The target is a bacterial HTH arsR-type domain-containing protein.

Target sequence: MRFEDGMTPENAIKLLANPTRVAVLKWLKSPDEAFADYSQLYPFDQYGVCASLIQDKAGLSQPATSLCLKALHDAGLLEASKVGKWTYYRRREQAVCEMNEAIIRSLQQL

Starting nanobody, numbered sequentially along its chain: EVQLVESGGGLVQPGGSLTLSCAASGFTVSIYAMAWYRQAPGKKRELVAGILTSGRTGYMDSVKGRFTISRDNAKNSVYLQMNSLRAEDTAVYYCARNLAVADFRSFRILSWGQGTLVTVSS

Backbone model:
């Protein structure tokens, strides 16, 4: 899923106005460092981070965590992988890069 | 004071066996999720095996069928029986006290010991 397929730079800025969404994106950029006090059975760099670890680190309820992850995933910024009943999230780096470039270009027109 | 003291590491040939021990003090092992982690030089720490307060156990895929975690509540100790050892099992092994975030698949690490070296070499 590509960033430009239905998202404007204005909608991207609105998405990122939520500090929890920004924090999750930062954590998932370097998950071995961000989740150093956590562990899971599957490698962070191959599978991403289990939703339960993201929930615990964020200090949020399960529904609030689900809404945050859904917003980022629906925006095309996260990839979800399922192993059994467990969902793991990692950044779609190309999509994040394209979003950042689009925002920068939009701001340069001001 | 919370302490975790690992022992039982050493040099072993491929196909051999070792038993690692973790003597705990300052807390009761049965009320925490206990786990073994390992870290090879230049590699990331990885979860090897966990045992929950319920006694349920879990293992990383590459060690399933070869390694067994167990707990002795009377001795306040945790063990890792390692069979059919391979060169890729070479690492420092750490015992850790954890809170389970989900079941054994996800832990928050509270404390861990100094580690014991396992070397698997011909």
């Amino acid at each position: 899923m590509r960033f430009e397929d239905g998202m404007t730079p204005e909608n991207a800025i609105k998405l990122l106005a939520n500090p929890t969404r920004v924090a999750v994106l930062k954590w998932l950029k370097s998950p071995d460092e961000a989740f150093a006090d956590y562990s899971q059975l599957y490698p962070f760099d191959q599978y991403g981070v289990c939703a339960s670890l993201i929930q615990d680190k964020a200090g949020l309820s399960q529904p609030a965590t689900s809404l945050c992850l859904k917003a980022l995933h629906d925006a095309g910024l996260l990839e979800a992988s399922k192993v059994g009943k467990w969902t793991y999230y990692r950044r779609r780096e190309q999509a994040v890069c394209e979003m950042n470039e689009a925002i920068i270009r939009s701001l340069q027109q001001l | 004071e919370v302490q975790l003291v690992e022992s039982g590491g050493g040099l072993v040939q491929p196909g051999g066996s070792l038993t690692l021990s973790c003597a705990a003090s300052g807390f009761t092992v049965s009320i925490y999720a206990m786990a073994w982690y390992r870290q090879a030089p230049g590699k990331k720490r990885e979860l090897v095996a966990g045992i929950l307060t319920s006694g349920r156990t879990g293992y990383m895929d590459s060690v399933k069928g070869r390694f067994t975690i167990s707990r002795d509540n009377a001795k306040n100790s945790v063990y890792l029986q390692m069979n059919s050892l391979r060169a890729e099992d070479t690492a420092v092994y750490y015992c850790a006290r954890n809170l389970a975030v989900a079941d054994f698949r996800s832990f928050r690490i509270l404390s861990w010991g100094q580690g014991t070296l396992v070397t698997v070499s011909s």

Every structure and binding outcome described here is a computational prediction, not a measurement.

## Round 1: position 102

What does mutating alanine 102 to valine, in the binder's CDR3 loop, do? It is predicted to be tolerated, with no real gain. Both side chains rest against target Trp86, so the extra carbons find no new partner. The starting design remains the parent, on which further mutations are made.

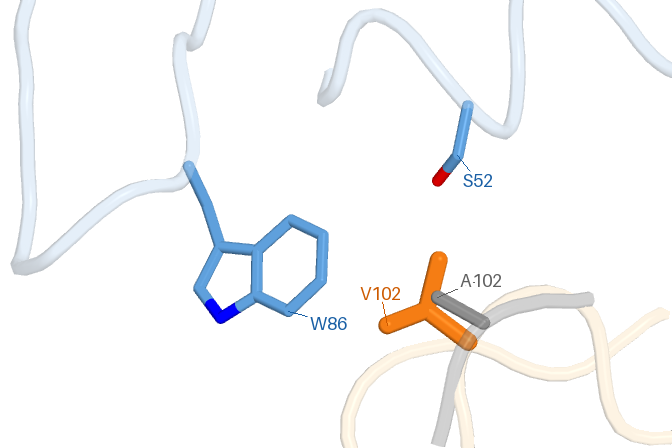
Alanine 102 to valine near target Ser52 and Trp86, with the old side chain gray, the new one orange and target residues blue. Throughout, dashed lines are the polar contacts of just the one model drawn; only those that persist from model to model count as bonds in the text.

## Round 2: positions 101 and 103

How does CDR3 take valine 101 to tryptophan with aspartate 103 to leucine? The pair is predicted to be severely damaging and is dropped. Val101 nestles among target Tyr38, Ser52, Leu53 and Asp56, while Asp103 only grazes target Trp86. The variant cannot be placed reliably; tryptophan may be too bulky, though neither mutation is tested alone.

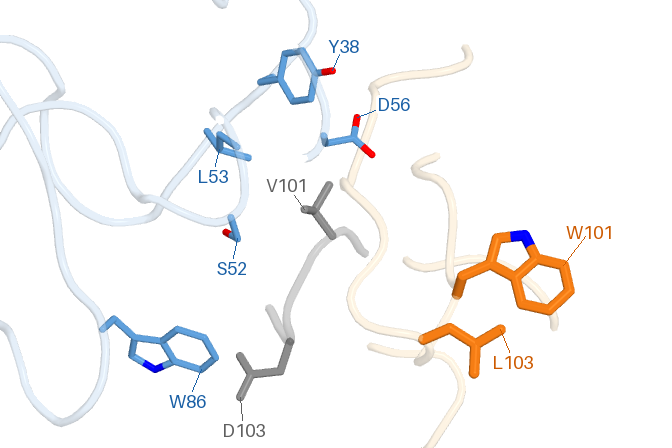
Valine 101 to tryptophan and aspartate 103 to leucine, overlaid on the parent's pose near target Tyr38, Asp56 and Trp86.

## Round 3: positions 102 and 109

What follows from alanine 102 to asparagine plus isoleucine 109 to alanine? Together they are predicted to diminish binding, so the parent stays. Its Ala102 touches target Trp86, and its Ile109 lies against target Asp37 and Tyr38, bonding backbone to backbone with Asp37. Alanine plausibly sacrifices that packing, but the variant's position is uncertain and asparagine may contribute.

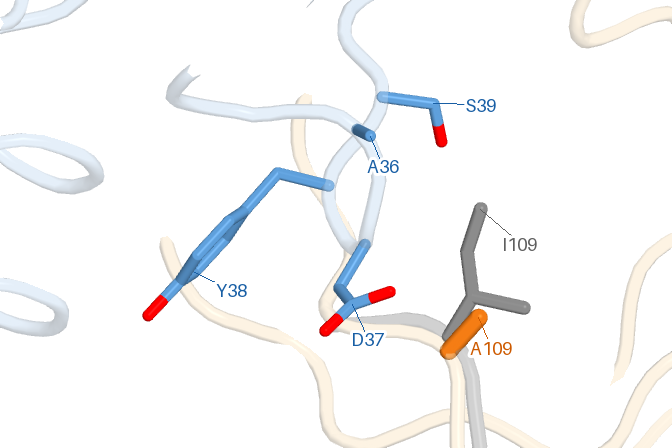
Isoleucine 109 to alanine beside target Asp37 and Tyr38.

## Round 4: positions 101 and 104

What about valine 101 to isoleucine with phenylalanine 104 to tyrosine? This combination is predicted to be advantageous and becomes the parent. Ile101 keeps target Tyr38, Ser52 and Asp56 but loses Leu53. Tyr104 settles against target Leu41, which phenylalanine only brushed. That closer packing may help, although the credit cannot be divided.

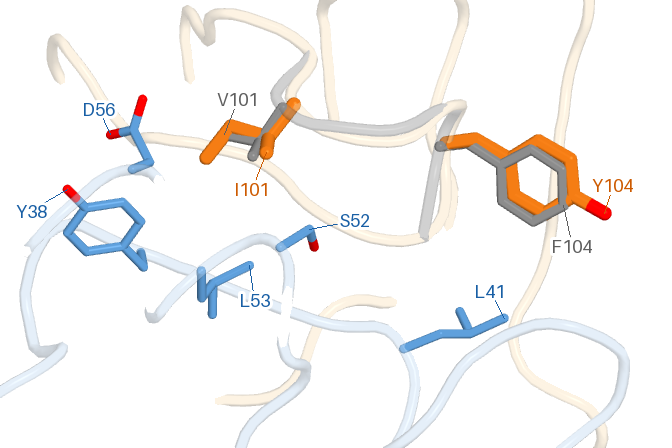
Valine 101 to isoleucine and phenylalanine 104 to tyrosine, with target Tyr38, Leu41, Ser52 and Asp56.

## Round 5: positions 106 and 108

How do serine 106 to arginine and arginine 108 to histidine fare in CDR3? They are predicted to diminish binding sharply and are not kept. In the parent, Ser106 hydrogen-bonds to target Ser52, while Arg108 leans on target Tyr38 and forms a salt bridge with Asp56. No dependable complex emerges. Histidine, shorter and mostly neutral, probably cannot sustain the bridge, though either mutation could be responsible.

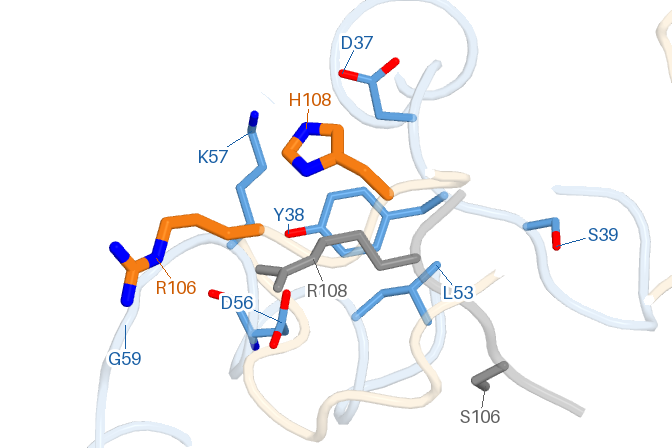
Serine 106 to arginine and arginine 108 to histidine, overlaid on the parent's pose near target Tyr38, Leu53 and Asp56.

## Round 6: positions 102 and 107

What happens with alanine 102 to serine and phenylalanine 107 to glutamate? The prediction is a large loss of binding, and the parent stands. Ala102 meets target Trp86, and Phe107 shares a main-chain hydrogen bond with target Ser39. Both replacements are more polar, but without a trustworthy model of the variant, the contacts do not identify the cause.

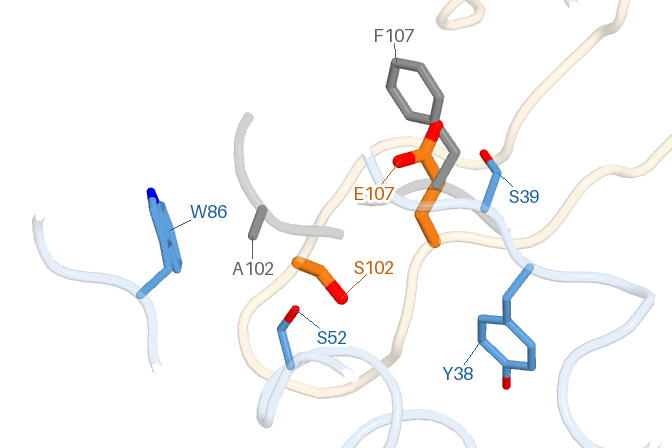
Alanine 102 to serine and phenylalanine 107 to glutamate, overlaid on the parent's pose near target Ser39 and Trp86.

## Round 7: position 105

What is the effect of arginine 105 to phenylalanine, midway along CDR3? It is predicted to boost binding greatly and is carried forward. Phe105 still contacts target Leu41, but gives up arginine's backbone hydrogen bond there and its contact with target Trp86. Binder Tyr104 now reaches Trp86 instead. An uncharged ring likely suits the nonpolar leucine better than arginine does.

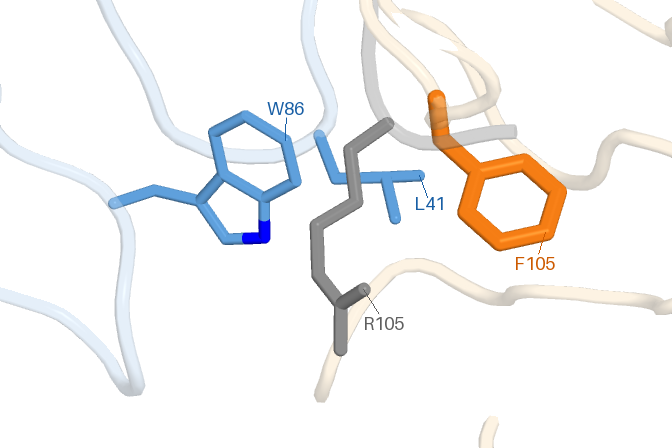
Arginine 105 to phenylalanine with target Leu41 and Trp86.

## Round 8: position 107

How does the new parent respond to phenylalanine 107 to lysine? The mutation is predicted to be highly damaging and is discarded. Phe107 bonds to the backbone of target Ser39, whereas the variant has no convincing placement. Lysine could make the same backbone bond, so that contact does not explain the loss; the side chain itself seems to matter.

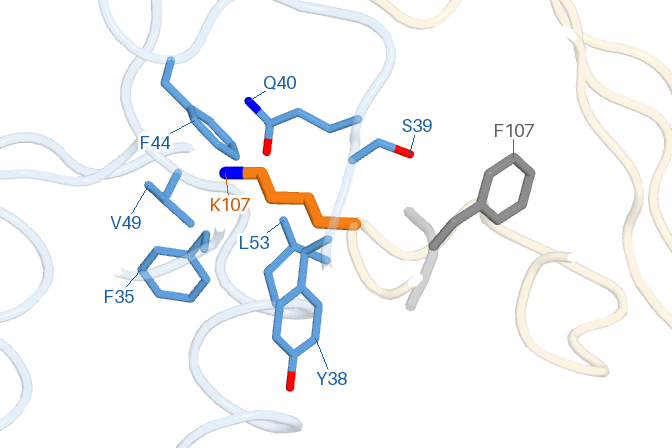
Phenylalanine 107 to lysine, overlaid on the parent's pose near target Phe35, Tyr38, Ser39 and Phe44.

## Round 9: positions 105 and 107

What comes of phenylalanine 105 to glutamate with phenylalanine 107 to threonine? Predicted binding falls steeply, so both phenylalanines stay. Glu105 touches target Leu41 and adds hydrogen bonds to its backbone and to Trp86, while Thr107 retains the bond to target Ser39. However, binder Leu47 loses target Gln40 and Leu41, and Tyr104 loses Trp86. The added bonds apparently cannot make up for the missing rings and packing.

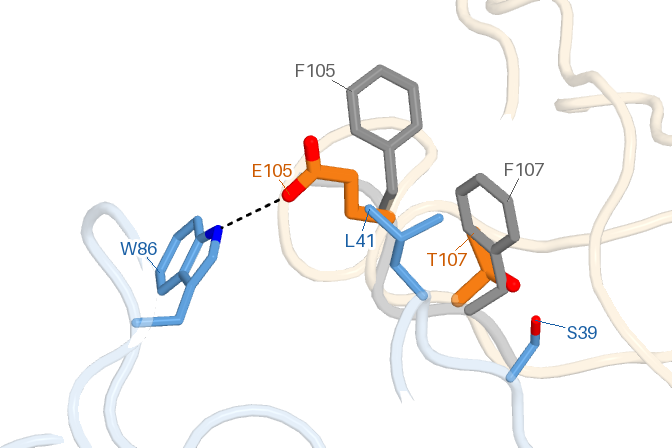
Phenylalanine 105 to glutamate and phenylalanine 107 to threonine, with target Ser39, Leu41 and Trp86.

## Round 10: position 107

And phenylalanine 107 to glutamine, a neutral side chain? It is predicted to be severely damaging, leaving the parent in place. The model is too uncertain to show whether the bond to target Ser39 survives. Since glutamine fares poorly like lysine, loss of the hydrophobic ring is a likelier cause than charge.

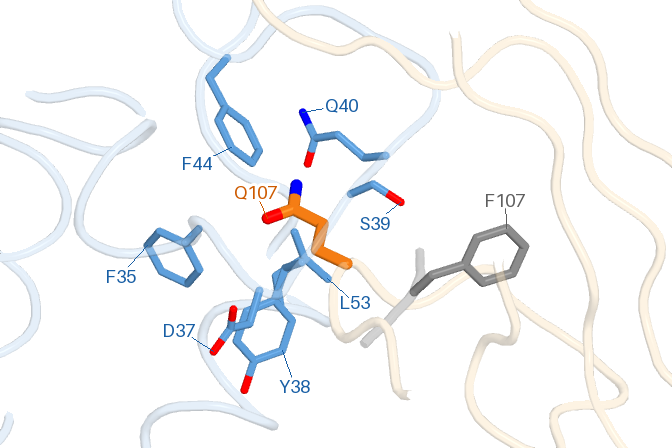
Phenylalanine 107 to glutamine, overlaid on the parent's pose near target Phe35, Ser39, Phe44 and Leu53.

## Round 11: positions 101 and 102

What results from isoleucine 101 to valine with alanine 102 to aspartate? The pair is predicted to boost binding and gives the next parent. Val101 keeps target Ser52 and Asp56 but releases Tyr38. Asp102 still meets target Trp86 and hydrogen-bonds to Ser52, as binder Ser106 loses that bond. Binder Tyr104 also gains a hydrogen bond to target Tyr42. This polar rearrangement may explain the gain, but neither mutation is isolated.

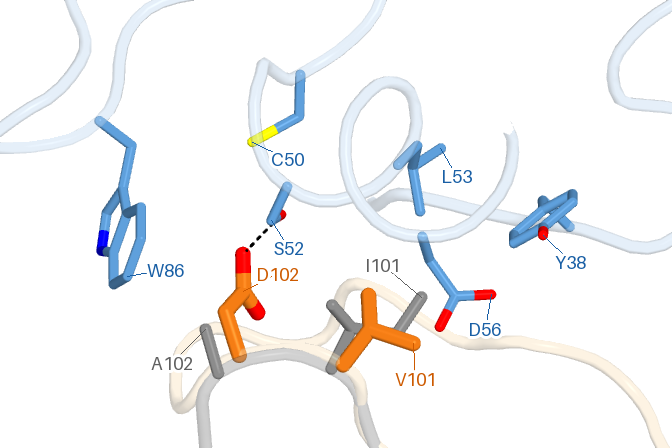
Isoleucine 101 to valine and alanine 102 to aspartate, with target Tyr38, Ser52, Asp56 and Trp86.

## Round 12: position 104

Does tyrosine 104 to histidine change the picture? It is predicted to be roughly neutral, so tyrosine is retained. Histidine stays against target Trp86 but loses both the packing and the hydrogen bond with Tyr42, suggesting these are dispensable. In the binder's framework, Arg45 gains a bond to the backbone of target Tyr38, while Leu47 leaves target Ser39.

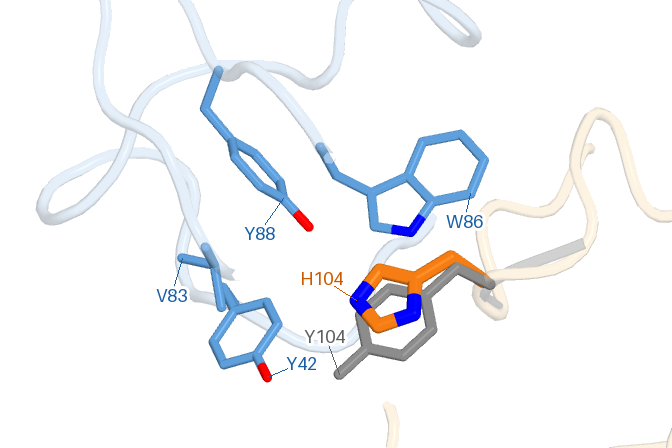
Tyrosine 104 to histidine near target Tyr42 and Trp86.

## Round 13: position 102

Where does aspartate 102 to methionine lead? It is predicted to diminish binding and is not adopted. Methionine touches target Ser52 and Trp86 and also reaches Gln55, but lacks aspartate's hydrogen bond to Ser52. Binder Ser106 regains that bond, and Tyr104 loses its bond to target Tyr42. A short hydrogen-bond acceptor seems more useful here than extra reach.

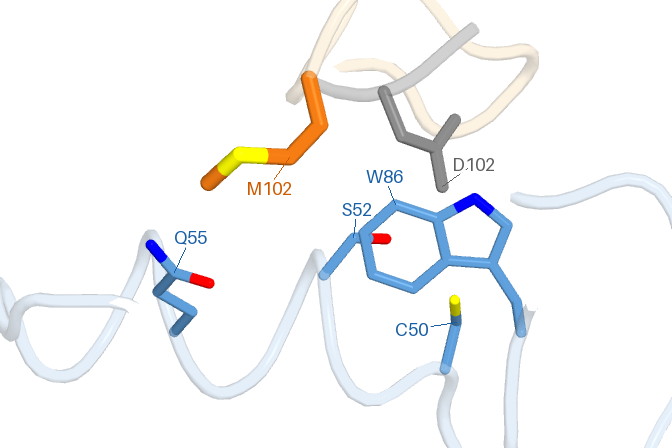
Aspartate 102 to methionine with target Ser52, Gln55 and Trp86.

## Round 14: position 107

What does phenylalanine 107 to proline do? It is predicted to diminish binding drastically and is set aside. The variant finds no reliable position on the target. Proline removes the aromatic ring and the backbone amide hydrogen while constraining the loop, which could disrupt the pairing with target Ser39.

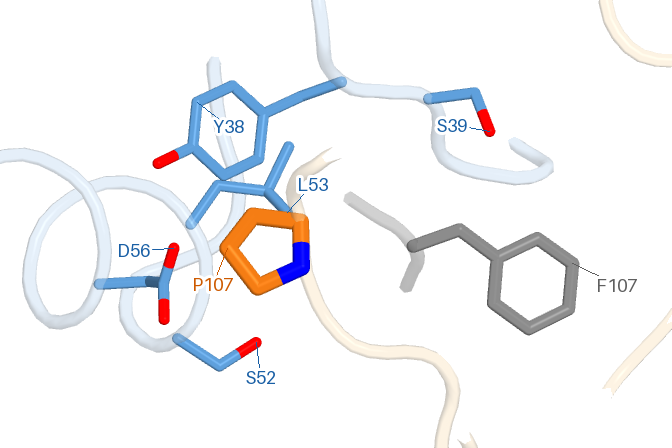
Phenylalanine 107 to proline, overlaid on the parent's pose near target Tyr38, Ser39 and Leu53.

## Round 15: positions 59 and 104

How does tyrosine 59 to threonine, in CDR2, combine with tyrosine 104 to methionine? The pair is predicted to be tolerated without benefit, and the parent is unchanged. Either residue at 59 only skims target Leu41. Met104 keeps contact with target Tyr42 and Trp86 without tyrosine's hydrogen bond, so nonpolar bulk may suffice. Binder Asp103 gains a bond to Trp86, while Leu47 loses target Ser39.

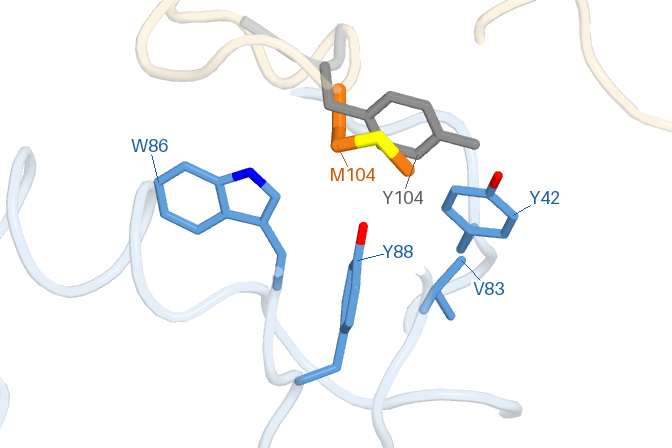
Tyrosine 104 to methionine near target Tyr42 and Trp86.

## Round 16: position 106

What about serine 106 to arginine on its own? Predicted binding hardly changes, so serine stays. Serine touches target Leu53; arginine also reaches Gln40, Cys50 and Trp86 and hydrogen-bonds to Tyr88. Shifts nearby may offset this, as binder Asp102 loses packing against target Ser52 and Tyr104 switches its bond from target Tyr42 to Lys85. The result points toward His108 as the problem in round 5, although that parent differed.

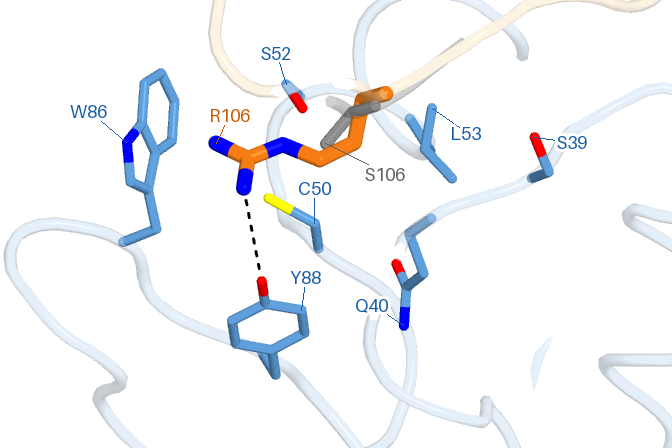
Serine 106 to arginine among target Gln40, Cys50, Leu53, Trp86 and Tyr88.

## Round 17: positions 103 and 107

How do aspartate 103 to leucine and phenylalanine 107 to threonine perform? They are predicted to be damaging and are left behind. Residue 103 remains at the fringe of target Trp86, and Thr107 preserves the backbone bond to target Ser39. Binder Ile109 gains contact with Ser39, but Leu47 loses it and target Gln40. Again, the backbone bond appears insufficient without the ring, though Leu103 may contribute.

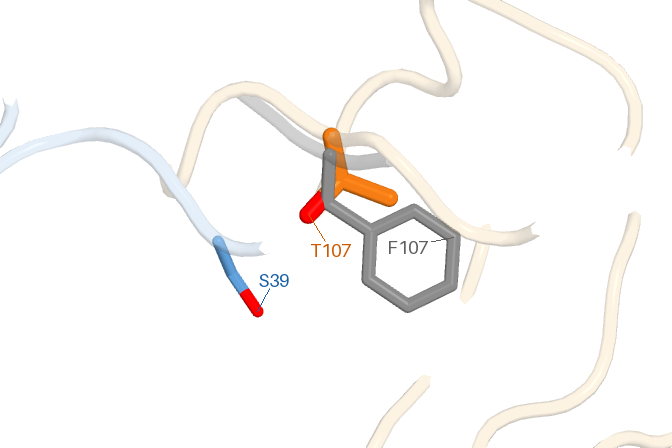
Phenylalanine 107 to threonine beside target Ser39.

## Round 18: positions 108 and 109

What is the outcome of arginine 108 to glutamate with isoleucine 109 to leucine? The combination is predicted to be strongly damaging and is rejected. In the parent, both residues contact target Tyr38, with Arg108 pairing with target Asp56 and Ile109 with Asp37. The variant's binding mode is unresolved. Glutamate would plausibly repel Asp56, though leucine's different branching may also matter.

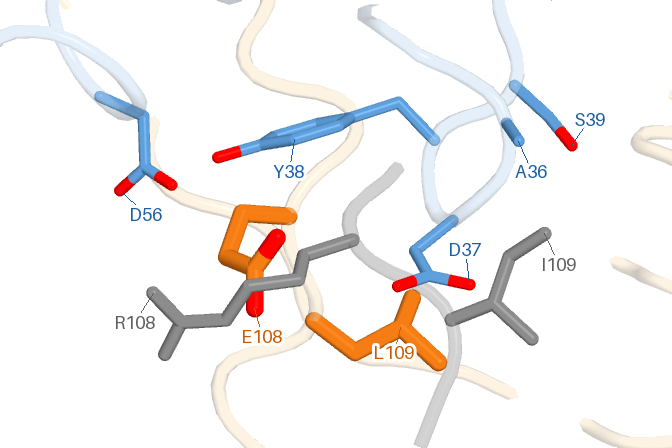
Arginine 108 to glutamate and isoleucine 109 to leucine near target Asp37, Tyr38 and Asp56.

## What the target wants

The best design is the parent from round 11, predicted to bind far better than the start. It carries alanine 102 to aspartate, phenylalanine 104 to tyrosine and arginine 105 to phenylalanine.

Final sequence: EVQLVESGGGLVQPGGSLTLSCAASGFTVSIYAMAWYRQAPGKKRELVAGILTSGRTGYMDSVKGRFTISRDNAKNSVYLQMNSLRAEDTAVYYCARNLAVDDYFSFRILSWGQGTLVTVSS

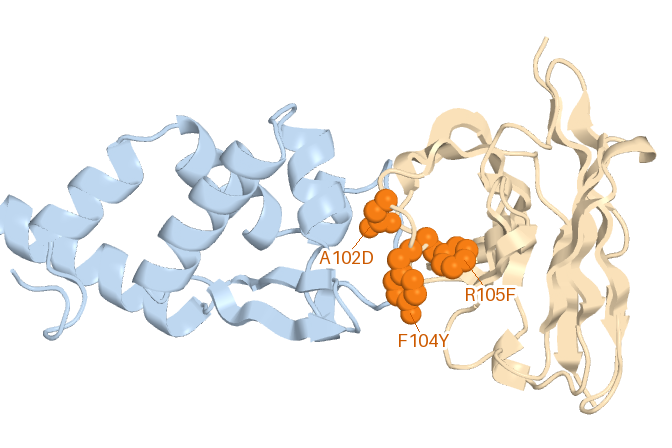
The final complex, with the target pale blue, the binder pale orange and side chains that differ from the start as orange spheres.

The predictions favor an interface carried by CDR3, whose backbone at 107 and 109 pairs with target Ser39 and Asp37. The framework adds Tyr37 against target Ser39, Leu47 across target Ser39 to Leu41, and Lys44 in salt bridges with target Asp32 and Asp45.

Within the loop, they favor valine or isoleucine at 101, aspartate at 102 for target Ser52, and phenylalanine at 105 for target Leu41. Phe107 is best kept, as are Arg108, facing target Asp56, and Ile109, though those two are only changed in paired mutations. Position 104 accepts tyrosine, histidine or methionine against target Trp86, and 106 accepts serine or arginine. The predictions argue against methionine at 102, tentatively against great bulk at 101 or an acid at 105 or 108, and most firmly against polar residues or proline at 107.